The target here is an archaeal protein containing an RNA polymerase sigma factor 70 region 4 type 2 domain, and the binder is a nanobody. The structures and outcomes are all computed, not measured: each effect was read by comparing a structure prediction model's interface scores for one design and the next. Whether any of these designs really binds is unknown.

Target sequence: MKNNKKKEEYISIPSHVLKDRTLSVLEALVEYLKEKQNLTYHEISILINRDERNIWTVYSRAKKKRENARKRNKK

Starting nanobody: QVQLVESGGGLVRTGGSLRLSCAASGSTGGRSLMKWYRQAPGLQREWIATIVSSDGSSYASSVEGRFTGSRENEETVYLYLNNLEPEDTAVYYCEVFLLDNLKSYWGQGTQVTVSS

A model of the two together, with the target as the first chain:
């Protein structure tokens, strides 16, 4: 039996991550690539054709926004 | 529709060399990352290399110094396996991750068998 079960593997992005108004689209993309795809800053910089230091800054901003959002929901 | 074809596997003696290739069709025009993995019988699939368009390729510590990747063009990468050991015996897989749709595609794998 030719079991072509799923020769392709899809990596889904949870829709709420992209709809979360806490982050910009670029921040959400970089966060996803860094955390869910485990790419390095260098790999991300090559993939989306942006300077590696810019990628670091974007990710840092995303982390800070996530922290601030968590603090607002702390009670 | 992306299709990946790995090739170049085979039977080789300890200390030998092989060149694996991974060719993607239907994927051209977008940015991508191409990676190599392997899976020995009874073990989990192990990442071994990420091939980037230039000197930015990276390797797992288990193969660094012995395996070298190169990129011929946007659709084709190679993995040169040198100084092979029996523990390198595995099915070797190529993955392409496409930025355009944030999806990964996998080939069916190519068998590498290293004999004593």
């Amino acid at each position: 039996m030719k079991n072509n079960k799923k020769k392709e593997e899809y990596i889904s992005i949870p829709s709420h991550v992209l709809k979360d108004r806490t982050l910009s689209v670029l921040e959400a993309l970089v966060e996803y690539l860094k955390e869910k795809q485990n790419l390095t800053y260098h790999e991300i910089s090559i993939l989306i054709n942006r300077d590696e230091r810019n990628i670091w800054t974007v990710y840092s901003r995303a982390k800070k926004k996530r922290e601030n959002a968590r603090k607002r929901n702390k009670k | 529709q992306v299709q990946l074809v790995e090739s170049g596997g085979g039977l080789v003696r300890t200390g030998g060399s092989l060149r694996l290739s991974c060719a993607a069709s239907g994927s051209t025009g977008g940015r991508s990352l191409m990676k190599w993995y392997r899976q020995a019988p009874g073990l989990q699939r192990e990442w071994i290399a990420t091939i980037v368009s230039s000197d930015g390729s990276s390797y797992a510590s288990s193969v660094e110094g012995r395996f070298t990747g190169s990129r011929e063009n946007e659709e084709t990468v190679y993995l040169y396996l040198n100084n092979l050991e029996p523990e390198d015996t595995a099915v070797y897989y190529c993955e392409v991750f496409l930025l355009d749709n944030l999806k990964s595609y996998w080939g069916q794998g190519t068998q590498v068998t290293v004999s004593s």

In its predicted pose, the starting nanobody sat on a mostly oily patch of the target's helices. From CDR1, the binder's Arg31 packed on the target's Leu47 and its side chain hydrogen-bonded to the backbone of Ile46 and Leu47, while the binder's Leu33 lay against the target's Leu39, Glu43 and Leu47. From CDR2, Thr50 met Glu43 and Val52 met Ile46. From CDR3, Phe97 packed on the target's Leu33, Gln37 and Leu47, and Leu99 on Leu47 and Ile48.

The first mutant carried S54D and G56A in CDR2 with D100A and S104N in CDR3. The model says this set strengthens the interface with the target, and all four became part of the current lead. Gly56 had only grazed the target's His42, whereas Ala56 packed on Glu43 and Ile46; the added methyl group probably helped. Asn104 gained a hydrogen bond to Gln37, as did Lys35, whose side chain also bonded to that residue's backbone. Asp54 found no steady partner. The pose shifted, so the gain can't be assigned to any one substitution.

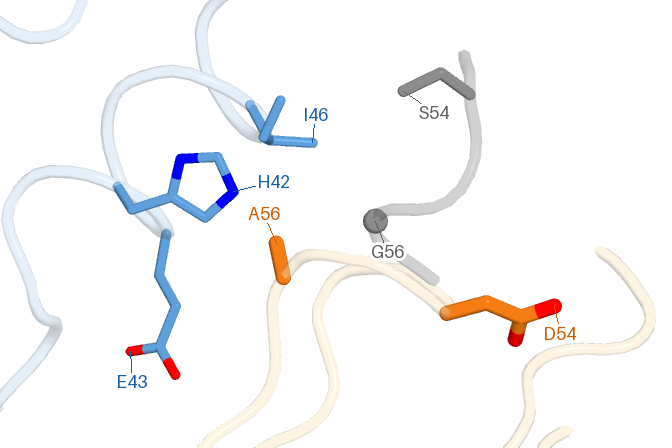
Close-up of G56A and S54D, with the old side chains in gray, the new ones in orange and the target's His42, Glu43 and Ile46 in blue. In every panel, a dashed line is a polar contact in that particular model; some don't hold up in repeat predictions, and the text doesn't count them.

The next mutant combined L33Y and K35R in CDR1 with F97L in CDR3. Following these substitutions, the complex showed severely impaired predicted binding, and the lead stood. In the lead, Leu33 packed on the target's Leu39, Lys35 bonded to Gln37, and Phe97 lay against Tyr32, Leu33 and Gln37. The mutant gave no pose that could be trusted, so its contacts are unknown. Losing the aromatic ring at 97 may have contributed.

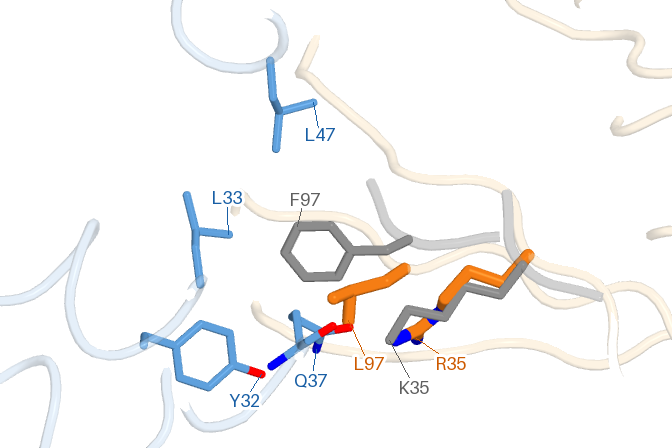
Close-up of F97L and K35R laid onto the earlier design's pose, with the target's Tyr32, Leu33, Gln37 and Leu47.

Then came D55Y and S58L in CDR2, with L99Y and L102G in CDR3. For this variant, predicted affinity decreased sharply relative to the current lead, which was kept. Asp55 had made a backbone hydrogen bond to the target's His42, and Ser58 had bonded to Glu43 through both backbone and side chain. Leu99 had packed on Leu47 and Ile48, and Leu102 on Ile13. The model could not place the mutant reliably. One likely cost is that leucine at 58 has no side-chain hydroxyl to offer Glu43.

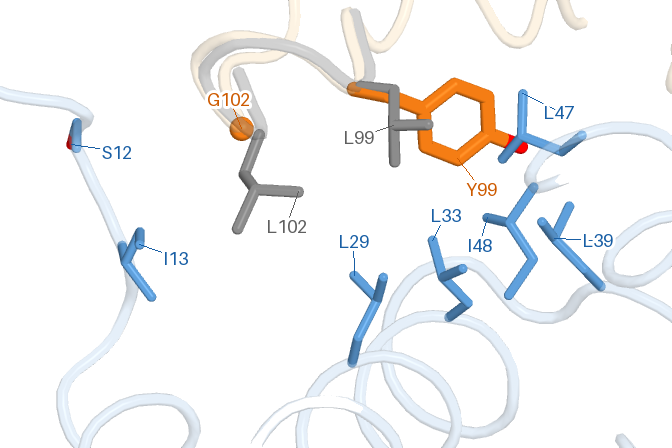
Close-up of L99Y and L102G laid onto the earlier design's pose, with the target's Ser12, Ile13, Leu29, Leu33, Leu39, Leu47 and Ile48.

Another mutant changed only CDR3: F97Y, N101H and K103L. The model says the trio greatly weakens the interface, so nothing was carried forward. Phe97 had sat against the target's Tyr32, Leu33 and Gln37, Asn101 had merely touched Ser12, and Lys103 had no steady contact. No dependable pose came back. Tyrosine keeps the ring but adds a polar hydroxyl, which may suit this largely oily spot less well.

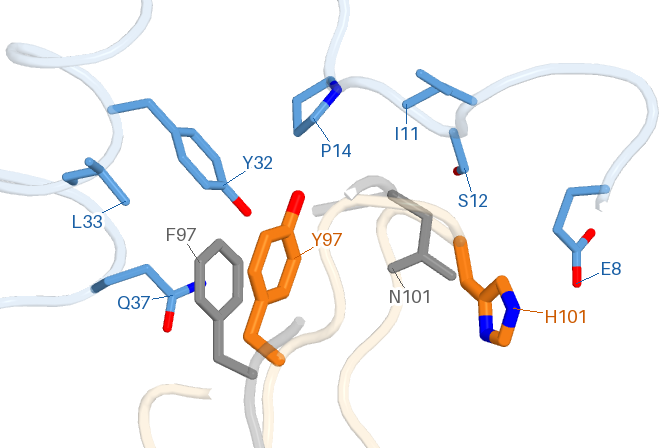
Close-up of F97Y and N101H laid onto the earlier design's pose, with the target's Glu8, Ile11, Ser12, Pro14, Tyr32, Leu33 and Gln37.

S32L and K35T in CDR1 were tried with N101L in CDR3. Following them, the complex showed much poorer predicted binding, and the lead was unchanged. Ser32 and Asn101 had made only glancing contact, with the target's Leu47 and Ser12, whereas Lys35 had bonded to both the side chain and the backbone of Gln37. The new arrangement was not predicted with confidence. Threonine is shorter than lysine and uncharged, so it probably could not replace that link.

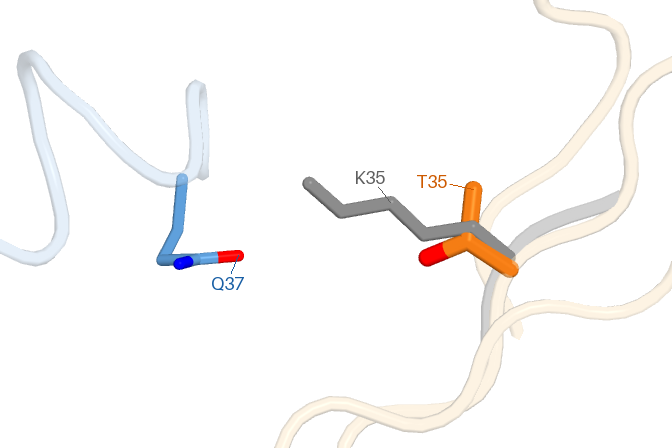
Close-up of K35T laid onto the earlier design's pose, with the target's Gln37.

S27K and L33T in CDR1 were joined by N104D in CDR3. For this variant, predicted affinity fell far below that of the current lead, which was retained. Ser27 had touched nothing steadily, the binder's Leu33 had packed on the target's Leu39, and Asn104 had hydrogen-bonded to Gln37. The mutant's pose was too uncertain to read. Threonine's hydroxyl is a plausible poor match for Leu39, though N104D could equally be to blame.

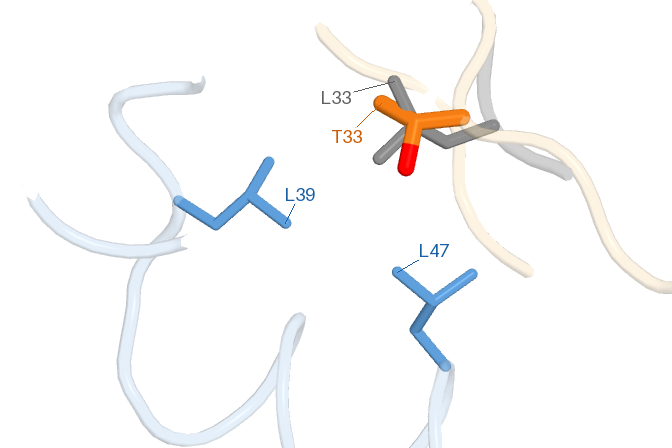
Close-up of L33T laid onto the earlier design's pose, with the target's Leu39 and Leu47.

The following mutant carried G26R in CDR1, S53L in CDR2 and L102I in CDR3. The model says it weakens the interface, plainly but not drastically, and the lead was kept. Here the pose was readable. Ile102 packed on more of the target than Leu102 had, reaching Ser12, Pro14 and Tyr32 as well as Ile13, while Arg26 and Leu53 made no steady contact. The pose had shifted, however: Arg31 lost its hydrogen bonds to the backbone of Ile46 and Leu47, and Lys35 lost its bond to the backbone of Gln37. Those losses probably outweighed the extra packing.

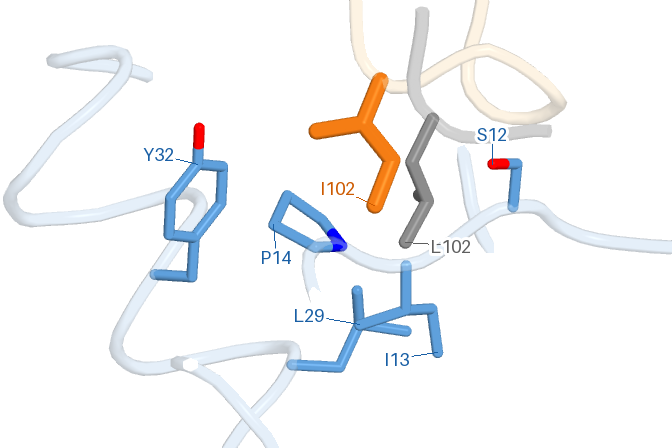
Close-up of L102I, with the target's Ser12, Ile13, Pro14, Leu29 and Tyr32.

S27E, L33S and K35S in CDR1 were combined with N101D in CDR3. Following these four, the complex showed drastically impaired predicted binding, and none was adopted. Leu33 had offered an oily side chain to the target's Leu39, and Lys35 had held Gln37; Ser27 and Asn101 had contributed little or nothing. With no trustworthy pose, the new contacts can't be described. Serine at 35 is short and uncharged, so the link to Gln37 was probably lost.

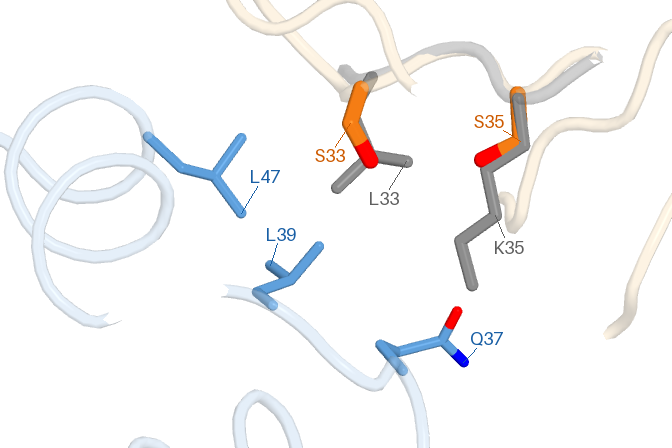
Close-up of L33S and K35S laid onto the earlier design's pose, with the target's Gln37, Leu39 and Leu47.

L99I, N101R and L102D all fell in CDR3. For this variant, predicted affinity dropped steeply relative to the current lead, which did not change. Leu99 had packed on the target's Leu47 and Ile48, Leu102 on Ile13, and Asn101 had only brushed Ser12. The mutant had no confident placement. Aspartate at 102 puts a negative charge where an oily side chain had met Ile13, a likely penalty, although the other two changes can't be cleared.

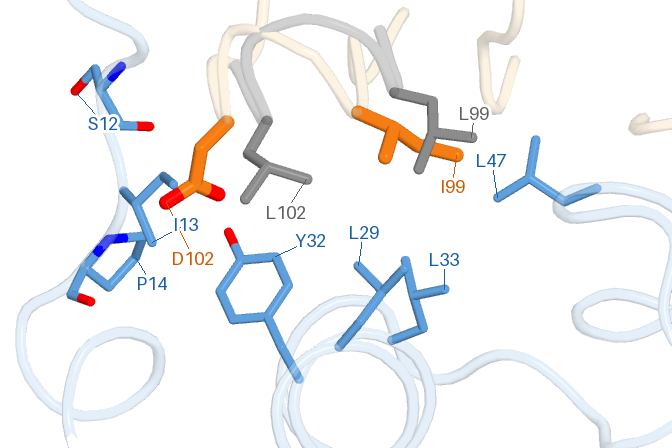
Close-up of L99I and L102D laid onto the earlier design's pose, with the target's Ser12, Ile13, Pro14, Leu29, Tyr32, Leu33 and Leu47.

Next, L33K in CDR1 and A56G in CDR2 were paired with N101T and K103T in CDR3. The model says this mutant is far weaker at the interface, so the lead remained. Lysine replaced the leucine that had packed on the target's Leu39, and glycine removed the methyl group that had met Glu43 and Ile46. Lys103 had no steady contact to lose. The pose was unreliable, but a charged side chain facing Leu39 is a probable problem.

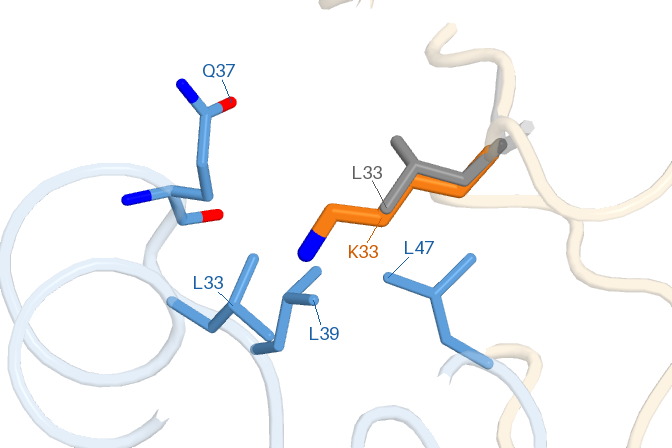
Close-up of L33K laid onto the earlier design's pose, with the target's Leu33, Gln37, Leu39 and Leu47.

The same set was then tried without the change at 103: L33K, A56G and N101T. Following it, the complex again showed severely impaired predicted binding, and the lead stood. K103T was therefore not needed for the collapse. Once more no firm pose emerged, and the likeliest causes are still the charge at 33 and the lost methyl group at 56, which this pair of mutants can't separate.

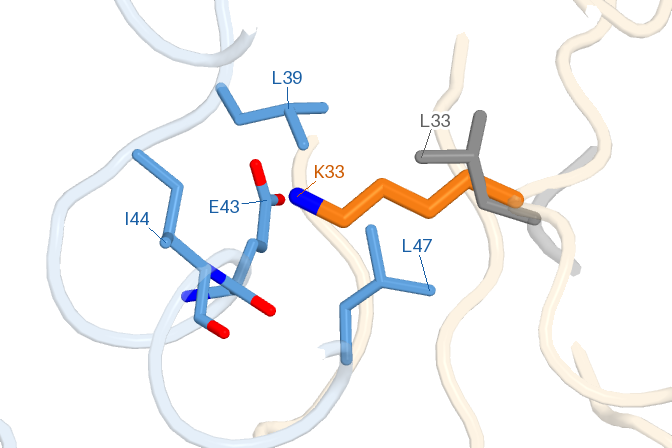
Close-up of L33K laid onto the earlier design's pose, with the target's Leu39, Glu43, Ile44 and Leu47.

L33A in CDR1 was tested with D55E and S57T in CDR2. For this variant, predicted affinity increased relative to the current lead, and all three substitutions were carried forward. Ala33 still packed on the target's Leu39, Glu55 kept the backbone hydrogen bond to His42, and Thr57 still just touched Glu43. The one new contact was Arg31 packing on Leu47. Alanine is smaller but still nonpolar, which may be why it was accepted here; the contacts explain the gain only in part.

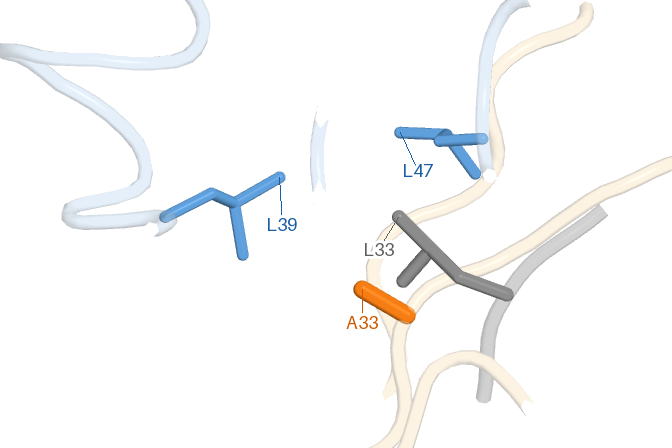
Close-up of L33A, with the target's Leu39 and Leu47.

On that new lead, R31K and K35F in CDR1 were combined with F97I in CDR3. The model says they weaken the interface severely, and none was kept. Arg31 had packed on the target's Leu47, Lys35 had bonded to the backbone of Gln37, and Phe97 had covered Tyr32, Leu33, Gln37 and Leu47. No confident pose was returned. Phenylalanine at 35 can't form the side-chain hydrogen bond that lysine made, a probable loss among several.

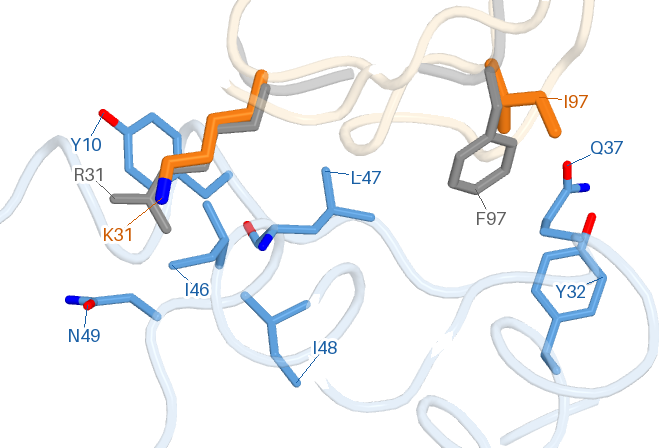
Close-up of F97I and R31K laid onto the earlier design's pose, with the target's Tyr10, Tyr32, Gln37, Ile46, Leu47, Ile48 and Asn49.

T28L and M34F in CDR1 were joined by N101T in CDR3. Following these substitutions, the complex showed improved predicted binding, and all three entered the current lead. The contacts do not explain why. Positions 28 and 34 had no steady contact with the target before or after, and Thr101 merely grazed Pro14 where Asn101 had grazed Ser12. An effect within the nanobody itself is possible, but nothing here shows it.

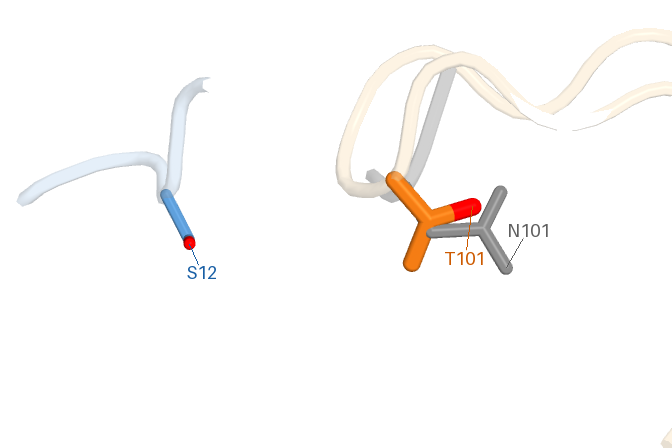
Close-up of N101T, with the target's Ser12.

A33P in CDR1 was tried with D54P and E55R in CDR2. For this variant, predicted affinity decreased greatly relative to the current lead, which was retained. Locally little seemed wrong: Pro33 packed on the target's Leu39 and Leu47, and Arg55 kept the backbone bond to His42. Yet in CDR3, Phe97 lost its packing on Leu47 and Leu99 lost Ile48. Proline stiffens a backbone, so two of them may have disturbed how the loops settled.

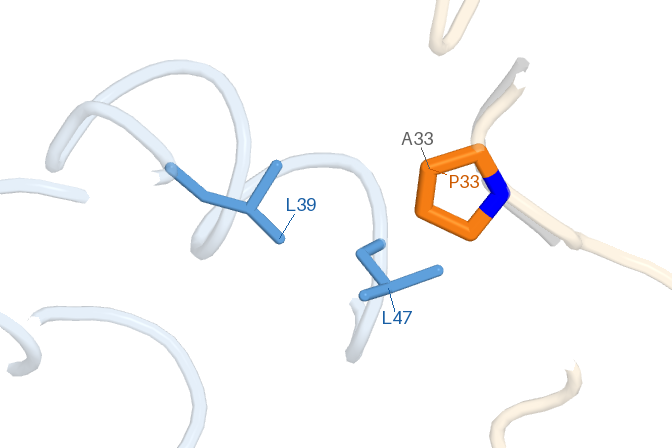
Close-up of A33P, with the target's Leu39 and Leu47.

R31H and S32F in CDR1 came with E55N in CDR2. The model says this mutant has a weaker interface, by a plain margin, and the lead stayed. Arg31 had packed on the target's Leu47 and bonded to the backbone of Ile46; His31 packed on Ile11 and bonded to the backbone of Leu47 instead. Phe32 still only skimmed Leu47, Asn55 kept the backbone bond to His42, and Leu99 lost Leu47. Histidine is shorter than arginine, which may explain the changed contacts at 31.

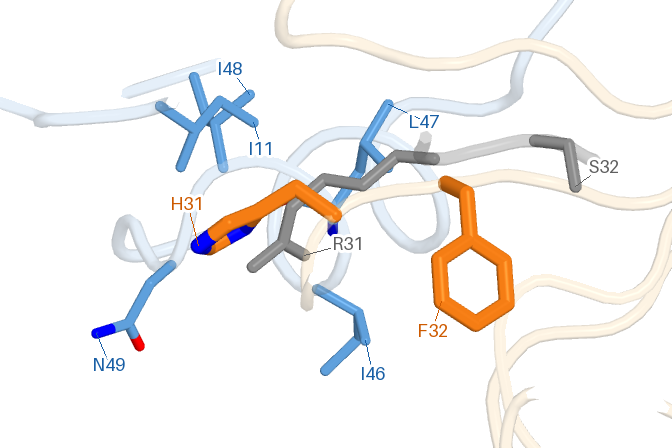
Close-up of R31H and S32F, with the target's Ile11, Ile46, Leu47, Ile48 and Asn49.

K35T in CDR1, E55M and A56H in CDR2, and L99T in CDR3 were then combined. Following them, the complex showed drastically poorer predicted binding, and the lead was kept. Lys35 had bonded to the backbone of the target's Gln37, Ala56 had packed on Glu43 and Ile46, and Leu99 on Leu33, Leu47 and Ile48. The pose could not be trusted. Threonine at 99 is smaller and more polar than leucine, a likely mismatch with that oily surface.

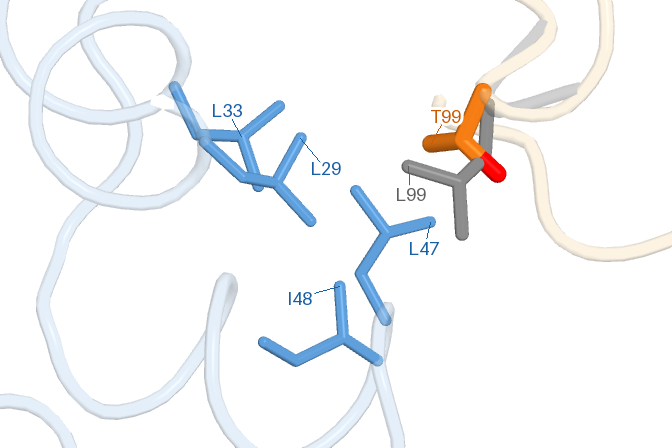
Close-up of L99T laid onto the earlier design's pose, with the target's Leu29, Leu33, Leu47 and Ile48.

The best design overall was therefore the mutant that added T28L, M34F and N101T. It also carries S54D, G56A, D100A, S104N, L33A, D55E and S57T, and it is predicted to be far better than the starting nanobody.

Final nanobody: QVQLVESGGGLVRTGGSLRLSCAASGSLGGRSAFKWYRQAPGLQREWIATIVSDEATSYASSVEGRFTGSRENEETVYLYLNNLEPEDTAVYYCEVFLLATLKNYWGQGTQVTVSS

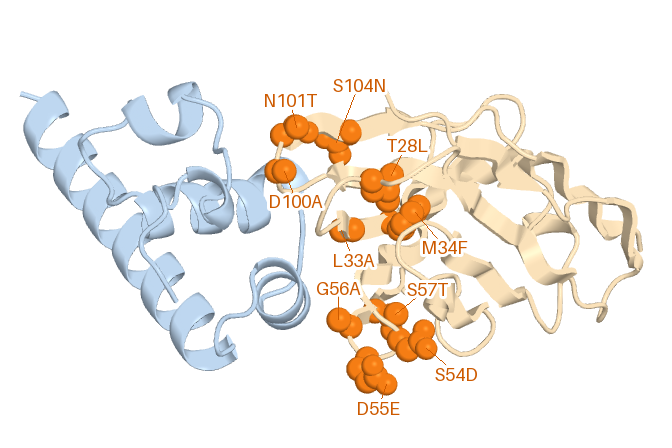
The whole final complex, with the target in pale blue, the binder in pale orange and the side chains that differ from the start as orange spheres.

What the predictions favor for this target is an oily core framed by a few well-placed polar contacts. In CDR3, Phe97 and Leu99 cover the target's Leu33, Leu47 and Ile48. Every replacement tried at either position, even another oily one, belonged to a mutant that fared far worse, though never on its own. Position 102 appears to want leucine: glycine and aspartate came with large losses, isoleucine with a milder one. In CDR1, Lys35 reaches Gln37, and no mutant that changed it did well. Arg31 seems best kept for Leu47 and the nearby backbone, while position 33 favors a small nonpolar residue, with alanine preferred over polar, charged or proline alternatives. In CDR2, alanine at 56 suits Glu43 and Ile46, Ser58 pairs with Glu43, and an acidic residue at 55 has the best record, even though its contact with His42 is through the backbone. Asn104 adds a bond to Gln37. The things to avoid are charge or added polarity against the oily patch, short or uncharged substitutes for Lys35, and proline at 33 or 54. Because the substitutions were always made in groups, these remain predicted preferences, not proven rules for single positions.